# Pairing with a Strand Edge Beside a Greasy Helix: A Minibinder Against a Thioredoxin Domain-Containing Protein

The target is a thioredoxin domain-containing protein from Thermaceae, and the site considered here poses a mixed chemical problem. One part is a helix and adjoining loop lined with nonpolar side chains, which offer little to a polar partner. Beside it runs a strand whose backbone can hydrogen-bond to a partner strand, and beyond that lies a loop carrying both a positive and a negative charge. A binder must cover grease, pair backbones and match charges at once.

The structures and the outcomes below were all computed by a model that scores predicted interfaces; none was measured in the laboratory.

Target sequence: MGRRSVGVVLAVLSLAATWAAKPGEKAPDFRLADAGGTPYTLASFKGKPVVITFWASWCTVCKAEFPKLHRLAQEYRVPFVVISREPRDTTQVVLSYMKAYPAFLPLVAAPGGDIPAAVADRFKVLGQPWTFVLDGEGRIVNLYAGRVEVEAIRDDLALAGYRGATP

Starting minibinder, 76 residues: RMLVNLDRFIDSIARQVADVKRREGAGEIDVRRTDEEARIIATIPKFVFTYNFDQEGDRWFLPGIRFSLNRANQRR

The predicted pose of the binder on its target:
């Protein structure tokens, strides 16, 4: 048995399983703010599901995925949070970008709070987009590295305790 | 977008699932493949991994991975 076979196995399953926060775990906490300066922590979402997507302003895959996620955000009464993992994405850059997606909740640096890129590091994201679905207790239901599956996110929201969509 | 050798990827996942099955008593792999798409669902006691592949020309790409709990096993 060659070392090549062991290395490929580790890269495929171990990389997917070991380098991100895992389903079933409590998500790391944070303190960020919305465009108006309102502070948000993980506790701000207690009692209902939340979808959190880590992104970057230069990310082509993020640009392709945002319309799909935004349609879900318009359909469901749960927060669809977006957090840039790019240290050079200023608050102005983020908020200007997110004008195209008014149903999203962009979170940015808060006075005395976290830097958005450091929050992404805390979640151990290794790329963008990286999407987490949390339940009302802040536990990770599922996660998506790269392209999302819209119908699977609908199922995740049901598993997270959302009992129905509203137009 | 990650370019992959699909056959080697399938073999790698299958061997990892077989190893988990020997150690933990359970493991399944489901592979579905057409001329243009492929899907692997690897189910181990705690987790389910879903890989969706797209083909462009003679090349295969892995645009994303879904990582979830194995809900059927969590109810025991």

In the starting model, strand 4 of the binder ran along the target strand, with backbone hydrogen bonds from P63, I65 and F67 to target R147, A145 and L143. Binder F67 also covered target A16, K22, P23 and L143, while F49 on strand 3 lay against L13 and A16. Binder R39 and D54 formed salt bridges with target E149 and R147, and N52 hydrogen-bonded to E149. On helix 1, binder Q16 touched target V9 and L13. This was the first parent; each design below was compared with the best one so far.

## Positions 13, 63 and 68: I to L, P to Q, S to Y

The design with I to L at position 13, P to Q at position 63 and S to Y at position 68 looked, by prediction, neither better nor worse than the parent. On helix 1, I13 had only grazed target V12, and L13 made no lasting contact. On strand 4, Q63 kept both the backbone hydrogen bond and the side-chain contact with target R147, and Y68 stayed against N142 as serine had. The near-unchanged contacts probably explain the tie.

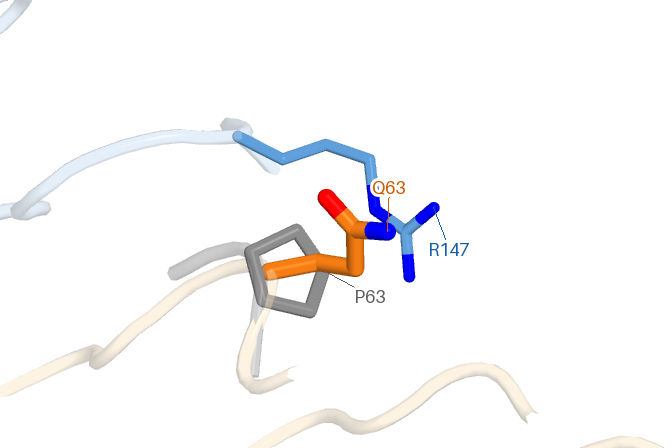
P to Q at position 63, beside target R147, with the old side chain in gray, the new one in orange and the target's residues in blue. Dashes in these pictures mark polar contacts in a single prediction; the text counts only contacts that most of the models share.

## Positions 9, 49 and 64: F to E, F to T, G to D

The design carrying F to E at position 9, F to T at position 49 and G to D at position 64 was predicted to underperform the parent by a wide margin. The model found no dependable placement for it, so its new contacts cannot be read. In the parent, F9 on helix 1 had no lasting contact, F49 covered target L13 and A16, and G64 on strand 4 brushed A145 and R147. Threonine is smaller and more polar than phenylalanine, a likely poor fit to that nonpolar patch, but the three substitutions were not separated.

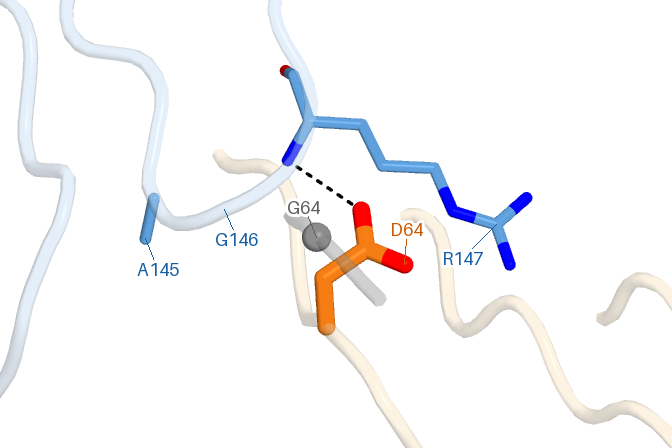
G to D at position 64, near target A145, G146 and R147.

## Positions 63 and 69: P to W, L to Y

With P to W at position 63 and L to Y at position 69, predicted binding came out about equal to the parent's. Both positions lie on strand 4. W63 preserved the backbone hydrogen bond and the contact with target R147, and Y69 rested on P23 and G24 just as leucine had. Both sites apparently had room for a large aromatic side chain, though neither gained a new partner from it.

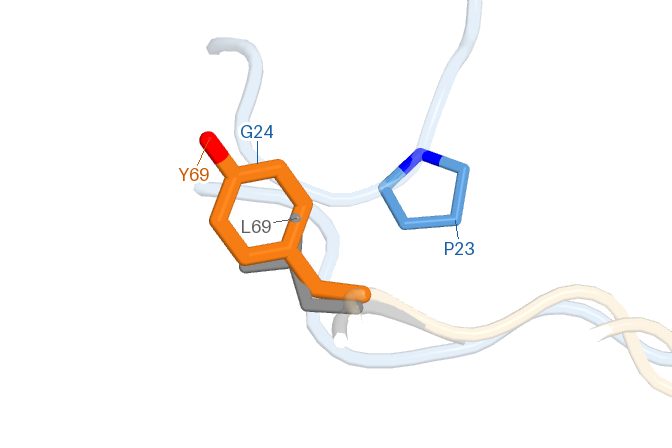
L to Y at position 69, against target P23 and G24.

## Positions 29, 47 and 67: I to M, F to Y, F to L

The design with I to M at position 29, F to Y at position 47 and F to L at position 67 looked like a better binder than the parent, by prediction, and became the new parent. Position 29, on strand 1, had no lasting contact before or after. On strand 3, Y47 kept target K22 and added P23. On strand 4, L67 kept P23, L143 and its backbone hydrogen bond, gave up A16 and K22, and met W19. Elsewhere, binder I44 now reached target L15, and R66 formed a salt bridge with E149. Leucine is smaller than phenylalanine but still nonpolar, which plausibly suited this surface; which substitution mattered most is unknown.

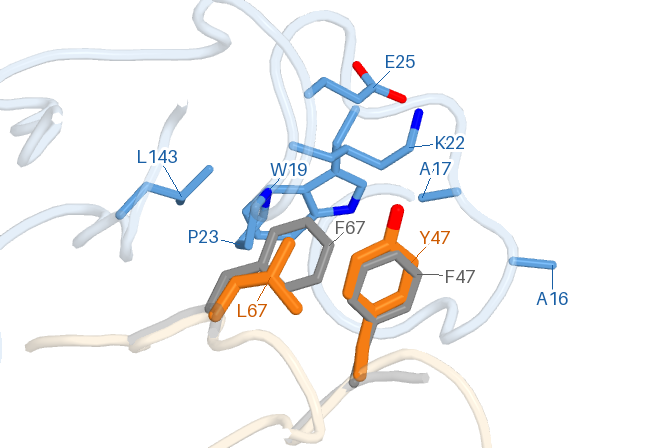
F to L at position 67 and F to Y at position 47, with target W19, K22, P23 and L143 among the residues drawn.

## Positions 39, 52 and 71: R to P, N to L, R to E

The design carrying R to P at position 39, N to L at position 52 and R to E at position 71 was predicted to fall far short of the parent. Again no reliable pose emerged. In the parent, R39 on strand 2 formed a salt bridge with target E149, N52 on strand 3 hydrogen-bonded to the same residue, and R71, in a loop, touched L159. Neither proline nor leucine has a side chain able to replace those polar contacts with E149, which may have contributed to the loss.

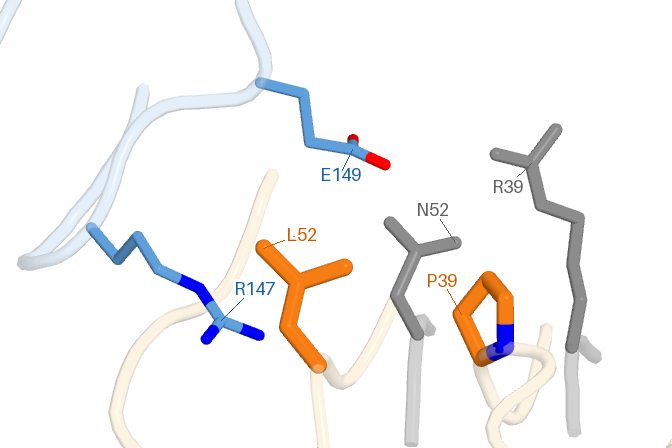
N to L at position 52 and R to P at position 39, near target R147 and E149.

## Positions 66 and 67: R to L, L to F

With R to L at position 66 and L to F at position 67, predicted binding came out far weaker than for the parent. On strand 4, R66 had touched target Y144 and A152 and paired its charge with E149; L66 touched N142 and Y144 only. F67 kept leucine's contacts and regained A16 and K22, so a longer list of neighbors did not rescue the design. The salt bridge from binder R39 to E149 also vanished. The likeliest reason is the lost charge pairing with E149, since leucine is uncharged.

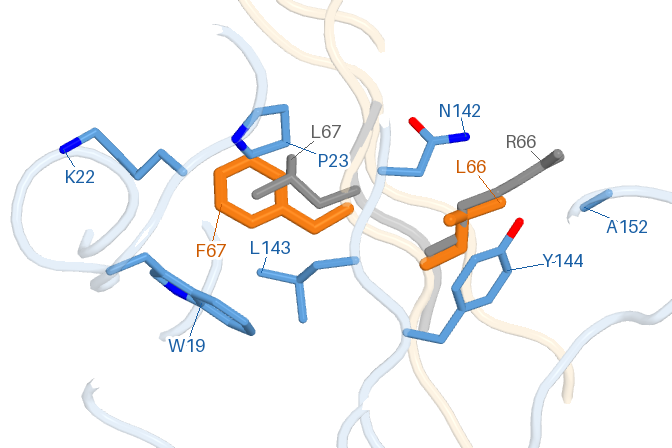
L to F at position 67 and R to L at position 66, with target W19, L143, Y144 and A152 among the residues drawn.

## Positions 16 and 71: Q to F, R to V

The design with Q to F at position 16 and R to V at position 71 looked like a far worse binder than the parent, by prediction. In the parent, the Q16 side chain on helix 1 hydrogen-bonded to the backbone of target L13 and L15 and lay against L15. F16 made no lasting contact, while V71 still touched L159. The pose shifted, I44 lost L15, and R66 gained a salt bridge with D156. Phenylalanine's side chain cannot hydrogen-bond as glutamine's does, a probable part of the deficit.

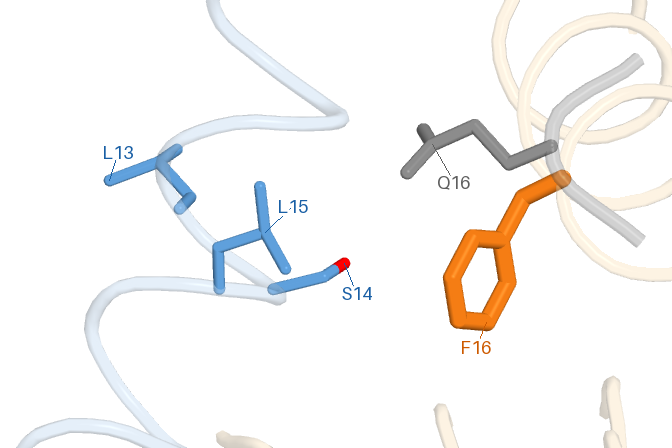
Q to F at position 16, near target L13, S14 and L15.

## Positions 52, 63 and 71: N to I, P to E, R to K

The design carrying N to I at position 52, P to E at position 63 and R to K at position 71 was predicted to match the parent. I52 lost the hydrogen bond to target E149 but still lay against it. E63 kept the backbone hydrogen bond and contact with R147, and K71 only grazed L159. New contacts appeared from binder M2 to V8, A42 to L15 and Y47 to A17. These may have offset the lost hydrogen bond.

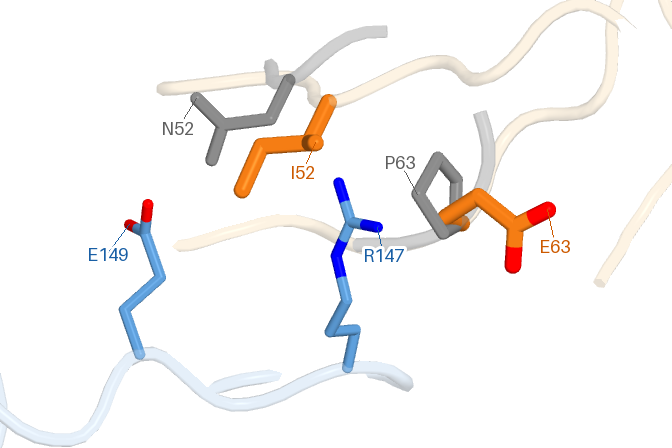
P to E at position 63 and N to I at position 52, near target R147 and E149.

## Positions 44 and 64: I to E, G to Y

With I to E at position 44 and G to Y at position 64, predicted binding came out far weaker than the parent's. On strand 2, I44 had covered target L15; E44 held no steady contact. On strand 4, Y64 gained Y144, R147 and E149, including a hydrogen bond to E149, but neighboring R66 lost its salt bridge with E149 and its contact with A152. A charged side chain is a poor match for leucine, which may explain part of the loss.

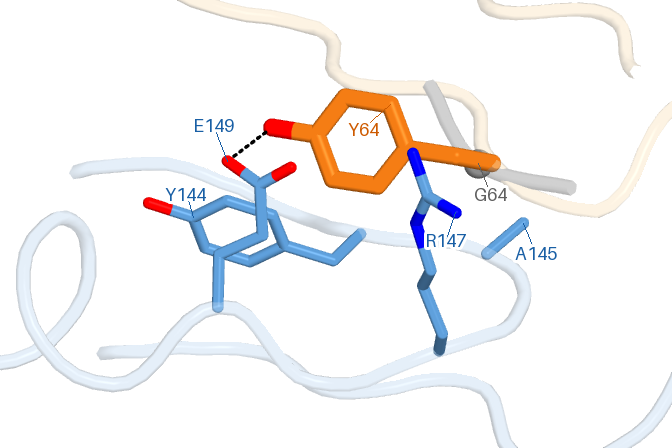
G to Y at position 64, near target Y144, A145, R147 and E149.

## Positions 13, 16 and 67: I to T, Q to E, L to Q

The design with I to T at position 13, Q to E at position 16 and L to Q at position 67 looked like a worse binder than the parent, by prediction. On helix 1, T13 lost target L13, and E16 kept a hydrogen bond to the backbone of L13 but not that of L15. On strand 4, Q67 kept P23, L143 and the backbone hydrogen bond but lost W19. Binder I44 lost L15, while M2 gained V8. More polar side chains at positions 13 and 67 probably suited their nonpolar neighbors less well.

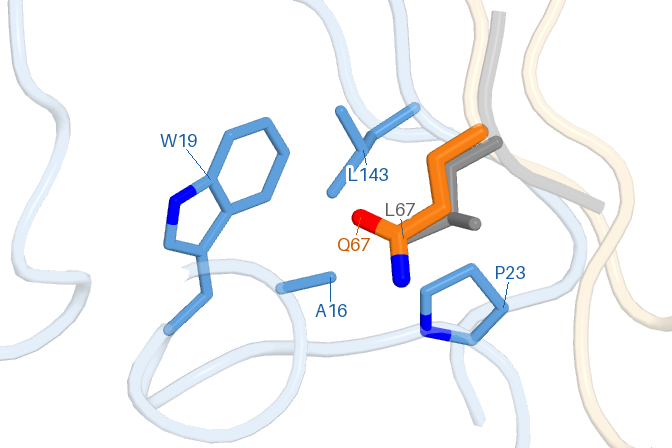
L to Q at position 67, near target A16, W19, P23 and L143.

## Positions 2, 49 and 54: M to L, F to M, D to G

The design carrying M to L at position 2, F to M at position 49 and D to G at position 54 was predicted to underperform the parent severely. In the loop before helix 1, L2 lost target V9. On strand 3, M49 exchanged L15 for V12 and L13, and G54 lost the salt bridge with R147. The pose shifted; Y51 gained V12, and I44 lost L15. Glycine cannot supply the charge that aspartate offered R147, a likely contributor.

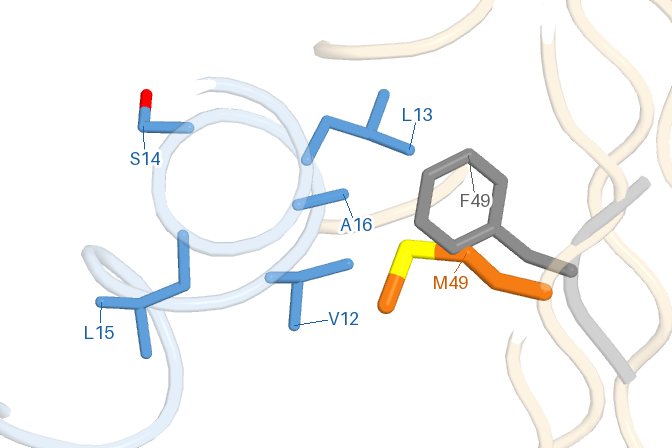
F to M at position 49, near target V12, L13 and L15, with S14 and A16 also drawn.

## Positions 16 and 71: Q to L, R to Y

With Q to L at position 16 and R to Y at position 71, predicted binding came out weaker than for the parent. L16 touched target L10 and L13 but lost glutamine's hydrogen bonds to the backbone of L13 and L15. Y71 kept L159 and gained a hydrogen bond to the backbone of V141. Binder I13 gained V9, whereas M2 lost V9 and I44 lost L15. Leucine's nonpolar side chain could not replace the hydrogen bonds, which may account for some of the decline.

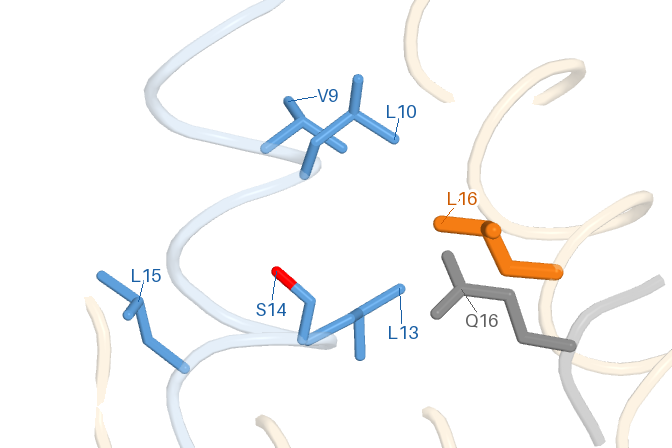
Q to L at position 16, near target V9, L10, L13 and L15, with S14 also drawn.

## Positions 42 and 67: A to S, L to G

The design with A to S at position 42 and L to G at position 67 looked like a far worse binder than the parent, by prediction, and no trustworthy pose was found. On strand 2, A42 had merely grazed target L15. L67 had covered W19, P23 and L143, and glycine has no side chain with which to do so. That missing nonpolar surface is the more likely cause, though the pair was never separated.

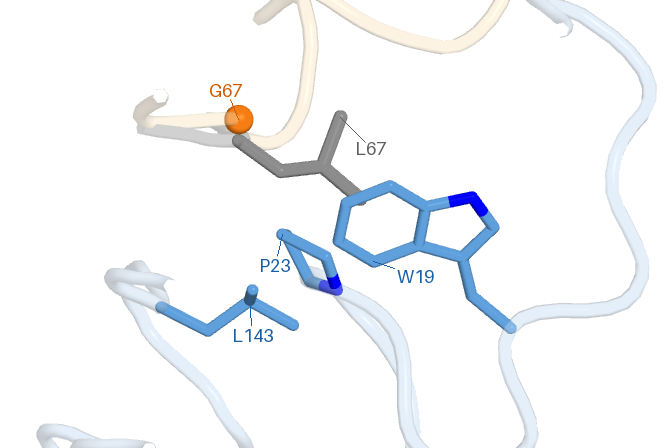
L to G at position 67, laid onto the earlier design's pose, near target W19, P23 and L143.

## Positions 37 and 63: E to A, P to M

The design carrying E to A at position 37 and P to M at position 63 was predicted to outperform the parent, and it took over as parent. Position 37, on strand 2, had no lasting contact before or after. M63 kept proline's backbone hydrogen bond and contact with target R147, while neighboring L62 gained V12. That added nonpolar contact may have helped, but the contacts do not fully explain the gain or divide it between the substitutions.

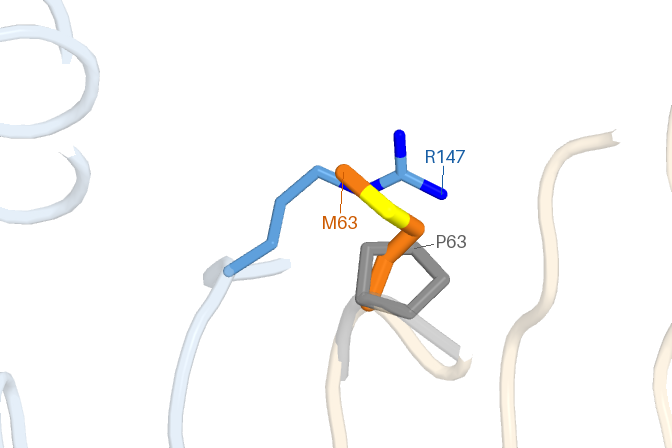
P to M at position 63, beside target R147.

## Positions 17, 63 and 68: V to F, M to I, S to H

With V to F at position 17, M to I at position 63 and S to H at position 68, predicted binding came out far weaker than the parent's. I63 kept both contacts with target R147, and H68 lay against N142. On helix 1, F17 made no steady contact, F9 lost L13, and Q16 lost its hydrogen bond and packing at L15. F49 gained L13 and A16, and Y51 gained V12. The bulk of F17 may have disturbed the helix, but the contacts do not settle it.

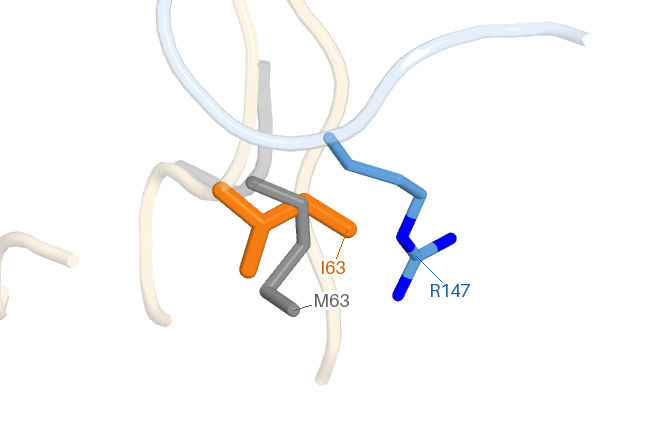
M to I at position 63, beside target R147.

## The best design

The best design was the parent carrying M29, A37, Y47, M63 and L67. It was predicted to bind far better than the start, with a confidently modelled interface.

Final sequence: RMLVNLDRFIDSIARQVADVKRREGAGEMDVRRTDEAARIIATIPKYVFTYNFDQEGDRWFLMGIRLSLNRANQRR

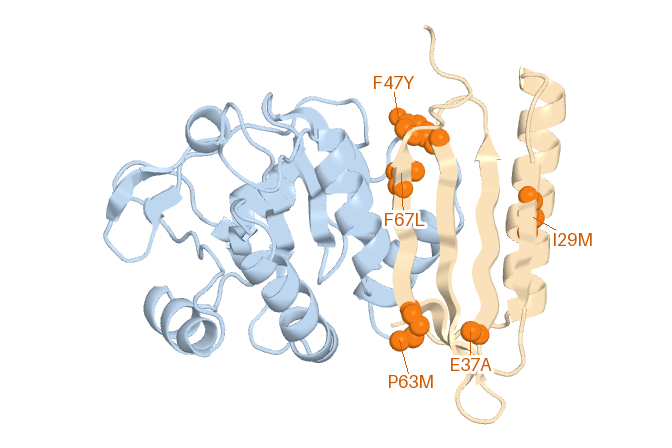
The whole final complex, with the target in pale blue, the binder in pale orange and the side chains that differ from the start as orange spheres.

## What this target wants from a binder

The predictions favor a strand that pairs with the target strand through positions 63, 65 and 67. Position 67 wants a nonpolar side chain: leucine was in both improved designs, while glutamine and glycine appeared in weaker ones. Phenylalanine's failure there came alongside the loss of R66, so it remains unresolved. Position 63 accepted several side chains because its backbone did much of the work; methionine was in the best design.

On helix 1, glutamine at position 16 is favored for its hydrogen bonds to the backbone of target L13 and L15. Phenylalanine, glutamate and leucine all appeared in weaker designs, though always with other changes. Nonpolar side chains at positions 44 and 49 suit the greasy patch, where glutamate and threonine respectively coincided with large losses; methionine at 49 also did, but alongside the loss of D54.

For the charged loop, the predictions favor arginine at positions 39 and 66 facing E149, and aspartate at 54 facing R147. The hydrogen bond from N52 looks less essential, since isoleucine was tolerated there. Glycine at position 64 is the cautious choice, as both replacements came in much weaker designs. What to avoid, then, is polarity against the grease, lost charge partners at the loop, and trust in contact counts alone.